Target, a DUF5615 domain-containing protein from the Parcubacteria group: MRVVVDEDLPRSLAPLFREKGYEVYDVRDVGLRGHSDEEIFKFAQSKNAVIFTADLGFADITKFPLSSHNGIVILRFPNELTVNAMLKMISPMIDEIATEDLRRSIVVFSPHRIRMRSGNE

Starting binder: NDEMTVPLGGLYQAILLVEKEKDFEKKLRIIEEYKEKEVAKVKDPRVKKIIANLFERLAKVVREEYEAAQ

In silico complex, binder last:
């Protein structure tokens, strides 16, 4: 599975994904730093990659229709949470969603809940 | 569209307690106790399974962290 990590997320997510066997494109490393959400979205489409981001703008289905992508995961964690505690929440979630089909899905992940919306017929 | 919500408040609480706890065996006990409580609160079998899996994966992360520190 291929993953795009947006620049608003910690760099430590990329090695976490690589340890799990994912092909990772960190926006900061592929020349997309400071690019628009639309440009990042097109890059992810070209790679058949899931997008991981902190930006709720990616939840806008009028801009990013559910039928048009391979998955968007939005991570909403408070700044007060230590990186270690955050990774302890994220690592199990990554393994759990790796057993799910993320195509046409938006996942919003916070300390309080996961919300998943899947578009289909 | 299909929509699903998985409550994570208990998992988050367990993680905060595990972060404060220094004893490895006590960390695993916290995780198991919270898993049992949180799974029992939910009726949807799909959500029960996801919650149980998330707690089990957390225990694996904690175990791997402990082993790496040895």
């Amino acid at each position: 599975m291929r993953v795009v990590v947006d620049e608003d997320l910690p760099r430590s997510l990329a090695p976490l994904f690589r340890e799990k066997g994912y092909e990772v494109y960190d926006v900061r490393d592929v020349g997309l730093r400071g690019h628009s959400d639309e440009e990042i979205f097109k890059f992810a489409q070209s790679k058949n990659a899931v997008i991981f981001t902190a930006d709720l703008g990616f939840a806008d289905i009028t801009k990013f229709p559910l039928s048009s992508h391979n998955g968007i995961v939005i991570l909403r964690f408070p700044n007060e949470l230590t990186v270690n505690a955050m990774l302890k929440m994220i690592s199990p979630m990554i393994d759990e969603i790796a057993t799910e089909d993320l195509r046409r899905s938006i996942v919003v992940f916070s300390p309080h809940r996961i919300r998943m919306r899947s578009g289909n017929e | 569209n299909d929509e699903m919500t998985v409550p994570l408040g208990g998992l988050y609480q367990a993680i905060l307690l595990v972060e404060k706890e220094k004893d490895f065996e006590k960390k695993l006990r916290i995780i198991e106790e919270y898993k049992e409580k949180e799974v029992a609160k939910v009726k949807d079998p799909r959500v029960k399974k996801i919650i149980a899996n998330l707690f089990e994966r957390l225990a694996k992360v904690v175990r791997e962290e402990y082993e790496a520190a040895q």

Every structure here, and every gain, loss or tie in binding, is computed rather than measured.

## Variant 1

The binder changes are Asn1Asp, Asp2Pro and Ile15His. Asn1 rests on target Gly119, Asp2 pairs backbones with Ser118, and helical Ile15 packs against Ala85, Lys88 and Met89.

Entry note: this variant is predicted to bind far less tightly than the starting design, which remains the parent sequence. Asp1 gains a salt bridge to target Arg117, but Pro2 loses the pairing and His15 touches only Met89. Proline lacks a backbone NH, so it may fray the binder's strand.

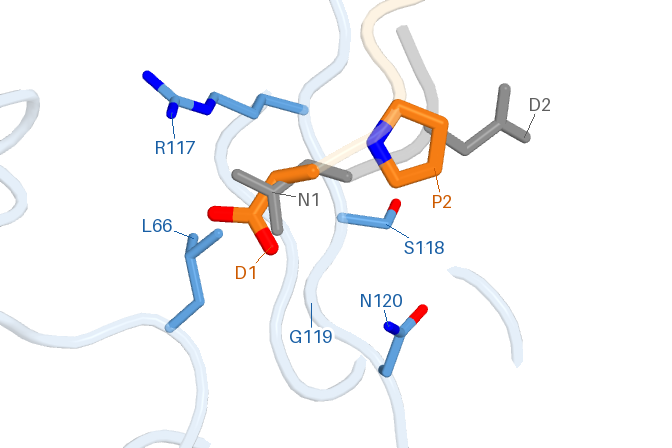
Asn1Asp and Asp2Pro near target Arg117, Ser118 and Gly119, with old side chains gray, new ones orange and target residues blue. The close-ups each come from a single predicted structure, whose polar contacts are dashed; the text follows the consensus of the predictions, so the two can differ.

## Variant 2

Asp2Ser and Ile15Gly revisit two of those sites, while Asn53Phe replaces a hydrogen-bonding partner of target Glu96.

Here's the takeaway: predicted binding deteriorates sharply. Ser2 preserves the strand pairing, but Gly15 makes no stable contact and Phe53 merely leans on Glu96. Binder Leu8 also slips off target Met89 and Phe109. Emptying position 15 plausibly loosens this hydrophobic cluster.

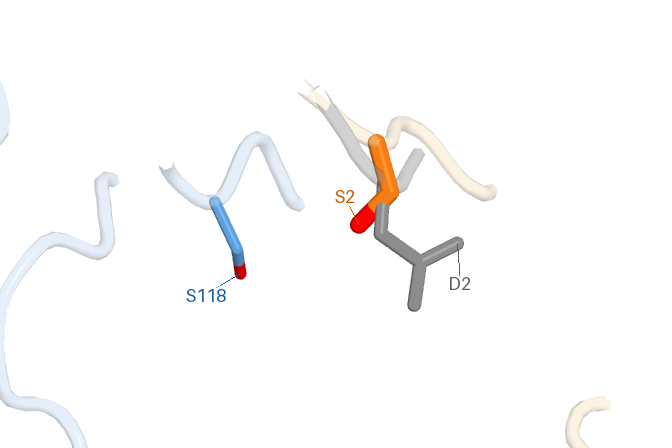
Asp2Ser beside target Ser118.

## Variant 3

Val6Met and Pro7Trp alter the binder's strand, and Ile50Arg its third helix. Val6 pairs backbones with target Ile114, Pro7 grazes His112 and Arg113, and Ile50 only brushes Glu96.

For the modelled complex, this combination is strongly affinity-reducing. Yet Met6 keeps the pairing, Trp7 packs on target Arg113, and Arg50 forms a salt bridge with Glu100. The contacts do not explain the drop.

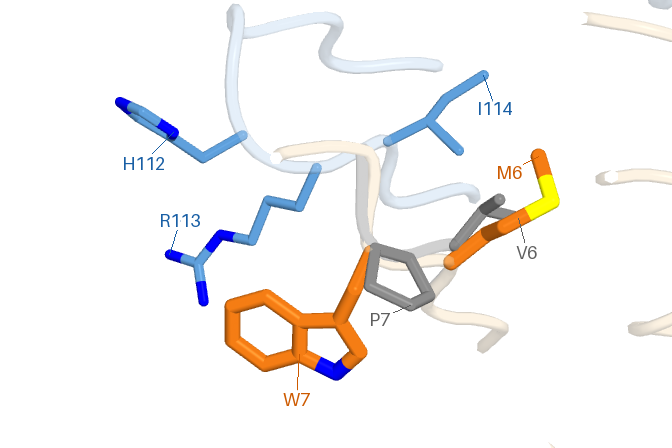
Val6Met and Pro7Trp alongside target His112, Arg113 and Ile114.

## Variant 4

Asp2Asn, at the Ser118 pairing, comes with Tyr12Leu and Arg57His. Binder Tyr12 covers target Leu81, Met89 and Pro111. Arg57 lies across Pro92, Asp95 and Glu96, forming a salt bridge with the last.

This variant is expected to bind much more weakly than the parent sequence. Asn2 adds a hydrogen bond to target Asn120 and Leu12 retains its partners, but His57 reaches only Pro92. Reduced coverage of the target helix may contribute, as may the smaller side chain at 12.

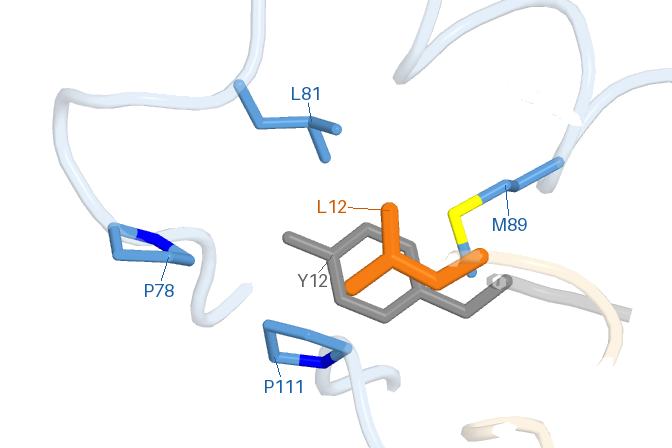
Tyr12Leu among target Leu81, Met89 and Pro111.

## Variant 5

The changes are Glu19Gly, Leu54Ala and Leu58Phe. Binder Glu19 hydrogen-bonds to target Asn84, packs on Ala85 and pairs with the charge of Lys88. Leu54 sits on Pro92 and Glu96, and Leu58 on Lys88.

The takeaway is a steep decline in predicted binding. Gly19 has no lasting contact, Ala54 shifts to target Pro92 and Met93, and Phe58 moves to Pro92. Trimming two side chains while enlarging another probably disturbs how the helices seat.

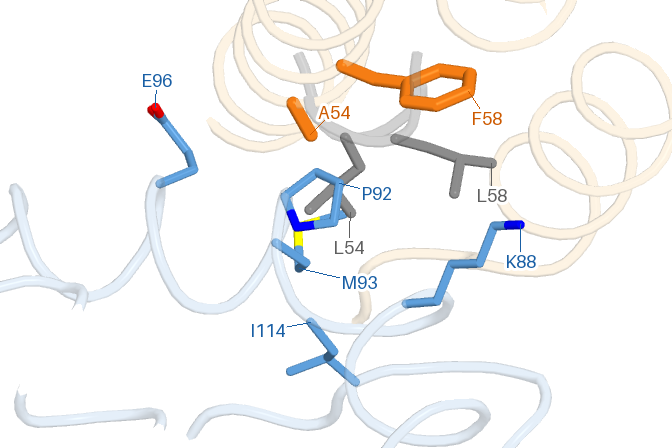
Leu54Ala and Leu58Phe near target Lys88, Pro92, Met93 and Glu96.

## Variant 6

This binder carries Val6Ile, Ile15Val and Ile50Lys. Val6 meets target Ile114 through its backbone, Ile15 covers Ala85, Lys88 and Met89, and Ile50 scarcely reaches Glu96.

The set is computed to be affinity-enhancing, and all three changes enter the parent sequence. Ile6 adds side-chain packing on target Ile114, Val15 keeps the same partners, and Lys50 forms salt bridges with Glu96 and Glu100. Binder Val18 now touches Lys88, while Glu19 trades its Asn84 hydrogen bond for packing. Closer hydrophobic fit and complementary charge may both help, but their shares cannot be separated.

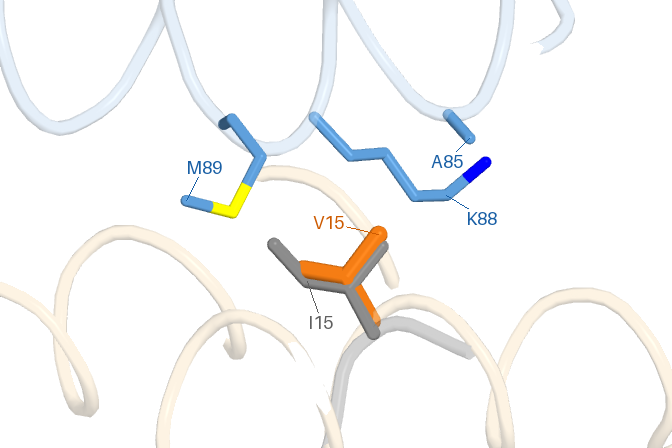
Ile15Val against target Ala85, Lys88 and Met89.

## Variant 7

Next come Asn1Arg, Leu8Ile and Glu19Asp. Binder Asn1 now only skims the target, and Glu19 holds the Lys88 salt bridge. Loop residue Leu8 nestles among target Met89, Phe109, His112, Arg113 and Ile114, with a backbone bond to His112.

Entry note: this variant is predicted to bind about as tightly as the parent sequence, which stays in place. Arg1 remains peripheral. Ile8 keeps the backbone bond and swaps target Met89 for Pro111, while Asp19 gives up Lys88 and hydrogen-bonds to Thr82. The new contacts may offset those lost.

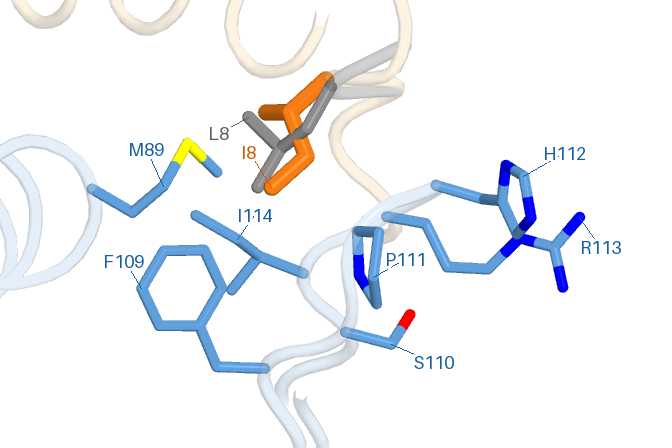
Leu8Ile among target Met89, Phe109, Pro111, His112 and Ile114.

## Variant 8

Asp2Asn returns with Glu19Met and Ala69Ser. Binder Asp2 pairs with target Ser118, Glu19 lies along Asn84, Ala85 and Lys88, and Ala69 has no regular partner.

Here, modelled binding deteriorates. Asn2 keeps the pairing and Ser69 stays off the interface. Met19 preserves the packing but cannot form a salt bridge, and binder Leu8, Val15 and Val18 each lose some contact. Unlike aspartate, methionine offers no substitute hydrogen bond, which may matter.

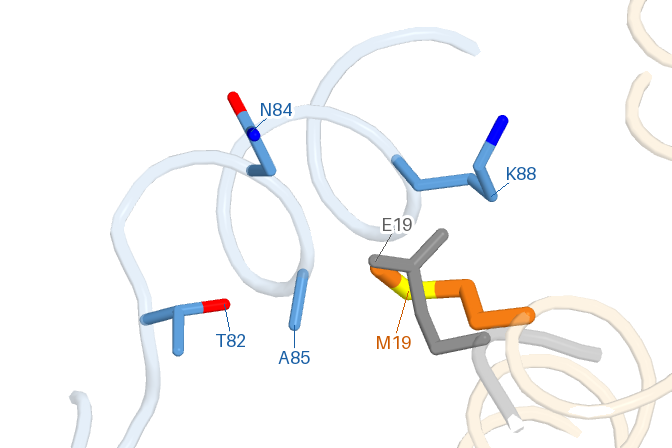
Glu19Met beside target Asn84, Ala85 and Lys88.

## Variant 9

Asp2Asn, at the Ser118 pairing, is now joined by Arg57Gln and Glu65Ala. Binder Arg57 and Glu65 form salt bridges with target Glu96 and Lys88, respectively.

In the predicted complex, these changes are affinity-reducing. Asn2 hydrogen-bonds to target Asn120 and Gln57 still packs on Pro92 and Asp95, but Ala65 loses touch. Giving up both salt bridges with no new polar bond nearby is a plausible cause.

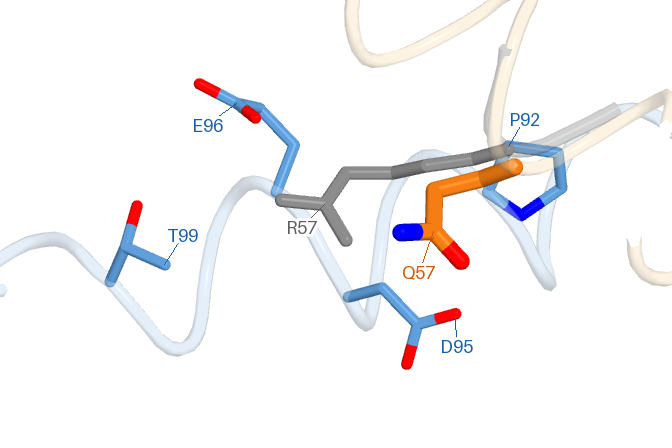
Arg57Gln near target Pro92, Asp95 and Glu96.

## Variant 10

The changes are Asp2Gly, Ile6Lys and Leu8Tyr. Their backbones pair with target Ser118, Ile114 and His112, respectively, and the side chains of Ile6 and Leu8 both pack on Ile114.

This variant is computed to bind far less tightly than the parent sequence. Gly2 keeps its pairing, and Lys6 exchanges hydrophobic packing for a salt bridge to target Glu100. Tyr8 bonds to the Ser110 backbone but loses Phe109 and the His112 pairing. Binder Lys50 and Asn53 also lose their bonds to Glu96. Long or bulky polar residues seem to fit poorly here.

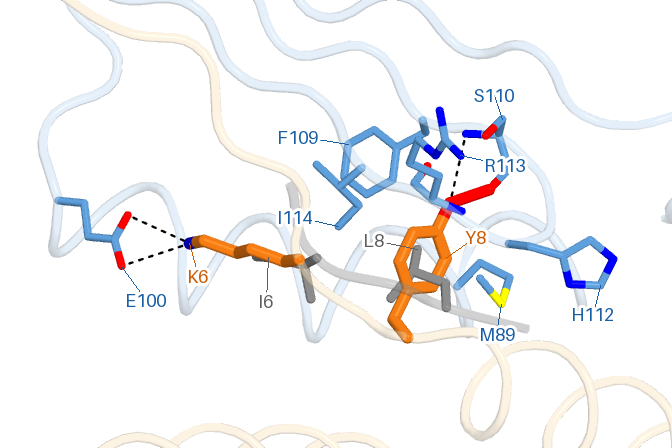
Leu8Tyr and Ile6Lys near target Met89, Glu100, Ser110, His112 and Ile114.

## Variant 11

Leu8Tyr is combined with Lys50Tyr and Leu58Phe. Binder Leu8 fills the site between target Met89 and Phe109, Lys50 bridges Glu96 and Glu100, and Leu58 rests on Lys88.

The takeaway: expected binding falls substantially. Tyr8 is well surrounded and bonds to the target's Met89 backbone, and Phe58 stays on Lys88. Tyr50 packs on Glu96 and Met116 without salt bridges. Binder Leu11 leaves Met89, and Val15 and Val18 leave Lys88, suggesting that the added bulk displaces the first helix.

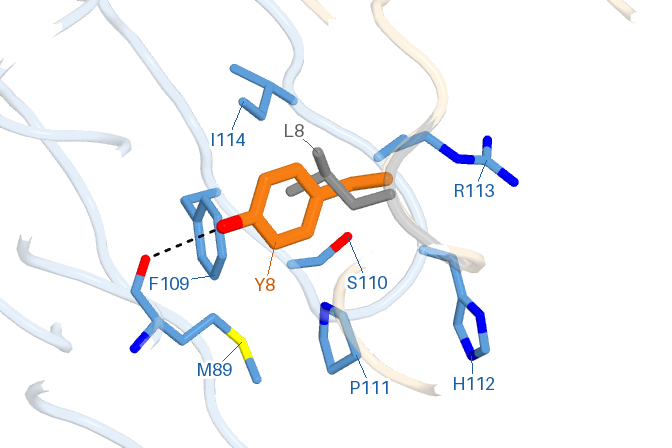
Leu8Tyr among target Met89, Phe109, His112 and Ile114.

## Variant 12

This set is Met4Tyr, Glu19Gln and Arg57Leu. Binder Met4 pairs backbones with target Met116, while Glu19 and Arg57 are the charged partners of Lys88 and Glu96.

The modelled effect is strongly affinity-reducing. Tyr4 adds packing on target Met116 and a hydrogen bond to Glu100, but Gln19 hardly touches the target and Leu57 retains only Pro92. Binder Leu8 and Leu11 come off Met89. Weaker anchoring of the helices likely outweighs the strand's gains.

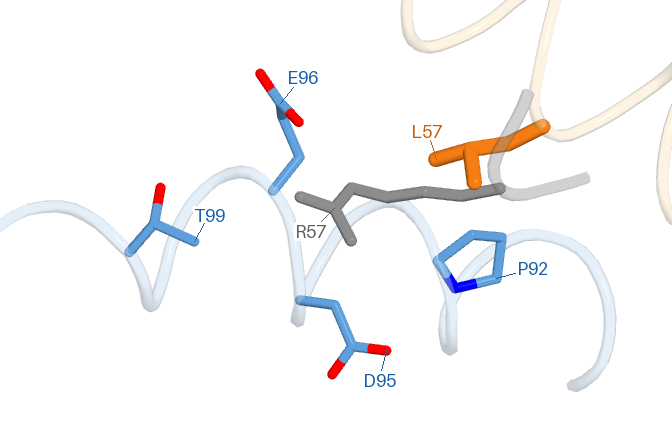
Arg57Leu near target Pro92, Asp95 and Glu96.

## Variant 13

Asn1Thr alters the binder's loosely placed terminus. Val15Met and Glu19Tyr alter neighbors that share target Ala85 and Lys88, with Val15 also on Met89.

Entry note: this variant is predicted to bind less tightly than the parent sequence. Thr1 stays marginal, Met15 shifts to target Met89 and Met93, and Tyr19 finds no steady partner. Binder Leu8 and Tyr12 also pick up Met93, so the larger residues may slide the helix out of position.

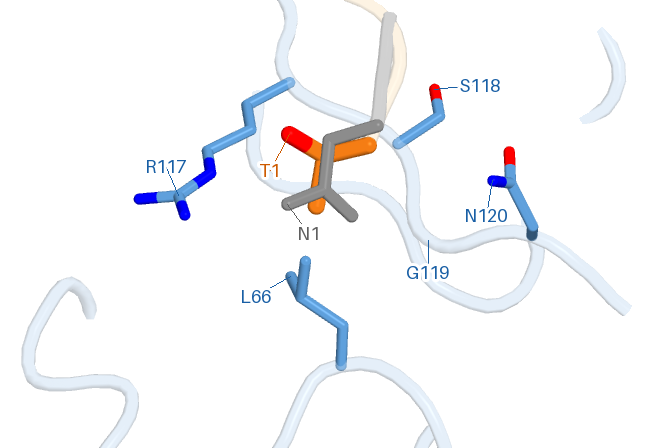
Asn1Thr near target Leu66 and Arg117 through Asn120.

## Variant 14

The changes are Asp2Gln, Ile6Val and Leu54Glu. Binder Asp2 pairs with target Ser118, Ile6 packs on Ile114, and Leu54 covers Pro92 and Glu96.

This time, computed binding deteriorates severely. The strand pairings persist, but Val6 loses its packing and Glu54 touches only Pro92. Binder Lys50 also loses its salt bridge to Glu96. A carboxylate placed on a hydrophobic surface beside the target's own acids is a likely liability.

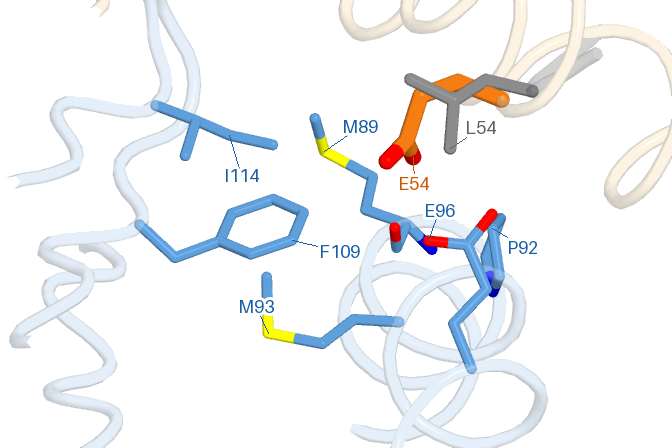
Leu54Glu near target Pro92, Met93 and Glu96.

## Variant 15

Asn1His, Ile6Tyr and Leu58Asp affect the binder's barely engaged terminus, its packing on target Ile114 and its packing on Lys88.

The prediction marks this combination as strongly affinity-reducing. No reliable bound arrangement emerges, so new contacts cannot be assigned. Crowding at 6 or a charge at hydrophobic position 58 could be responsible.

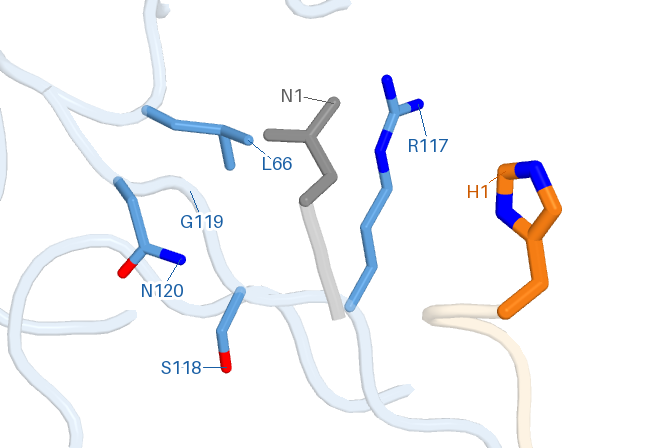
Asn1His near target Leu66 and Arg117 through Asn120, with the variant overlaid on the parent sequence's pose.

## Variant 16

The changes are Asp2Asn, Gly9Asp and Arg57Asn. Binder Asp2 pairs with target Ser118, and Gly9, starting the first helix, grazes Pro111 and His112. Arg57 spans Pro92 and Asp95 and forms the Glu96 salt bridge.

This variant is expected to bind more tightly than the parent sequence, and all three changes are kept. Asn2 hydrogen-bonds to target Asn120, and Asp9 packs on and hydrogen-bonds to His112. Asn57 loses the salt bridge but bonds to the Pro92 backbone, which histidine, glutamine and leucine did not. Binder Leu58 also gains Pro92. Short, well-placed polar groups probably help, though no single change is isolated, and Asn2 also appears in weaker variants.

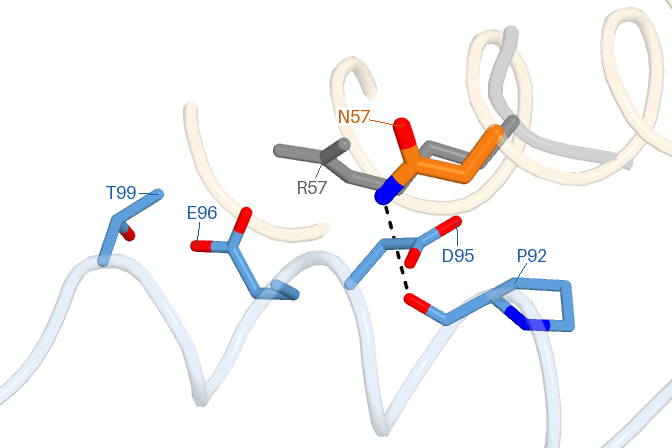
Arg57Asn near target Pro92, Asp95 and Glu96.

## The resulting design

The best design overall carries Asp2Asn, Val6Ile, Gly9Asp, Ile15Val, Ile50Lys and Arg57Asn. Its interface is modelled with confidence, and it is predicted to bind better than the starting binder.

Final sequence: NNEMTIPLDGLYQAVLLVEKEKDFEKKLRIIEEYKEKEVAKVKDPRVKKKIANLFENLAKVVREEYEAAQ

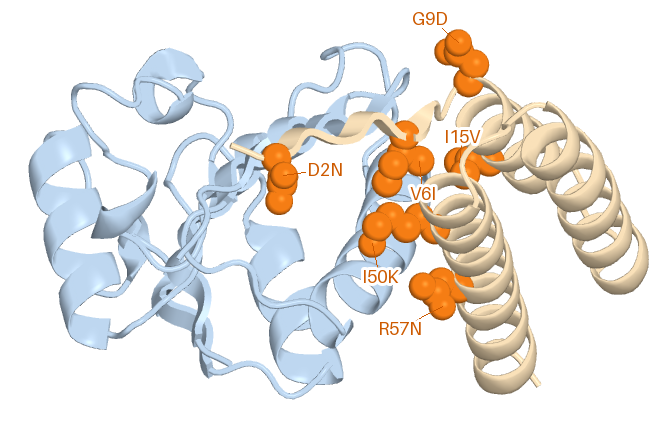
The whole final complex, with the target pale blue, the binder pale orange and side chains that differ from the start as orange spheres.

## What this target wants

The predictions favor a binder strand whose positions 2, 4 and 6 pair with target Ser118, Met116 and Ile114, followed by a backbone bond from position 8 to His112. Hydrophobic side chains of modest size carry the center: isoleucine at 6, leucine or isoleucine at 8, valine at 15, and leucine at 54 and 58. With binder Leu11 and Tyr12, they cover the target surface around Met89, Pro92, Phe109 and Ile114.

Around the rim, the models favor acids at binder positions 19 and 65, near target Lys88, and lysine at 50, facing Glu96 and Glu100. Short hydrogen-bonding residues suit positions 2, 9, 53 and 57.

Because changes came in groups, the cautions are inferences. The predictions disfavor proline at 2, glycine or larger residues at 15, neutral residues at 19, tyrosine at 6 or 8, and charge at 6, 54 or 58. An added contact seems to be worth little when it unseats the surrounding packing.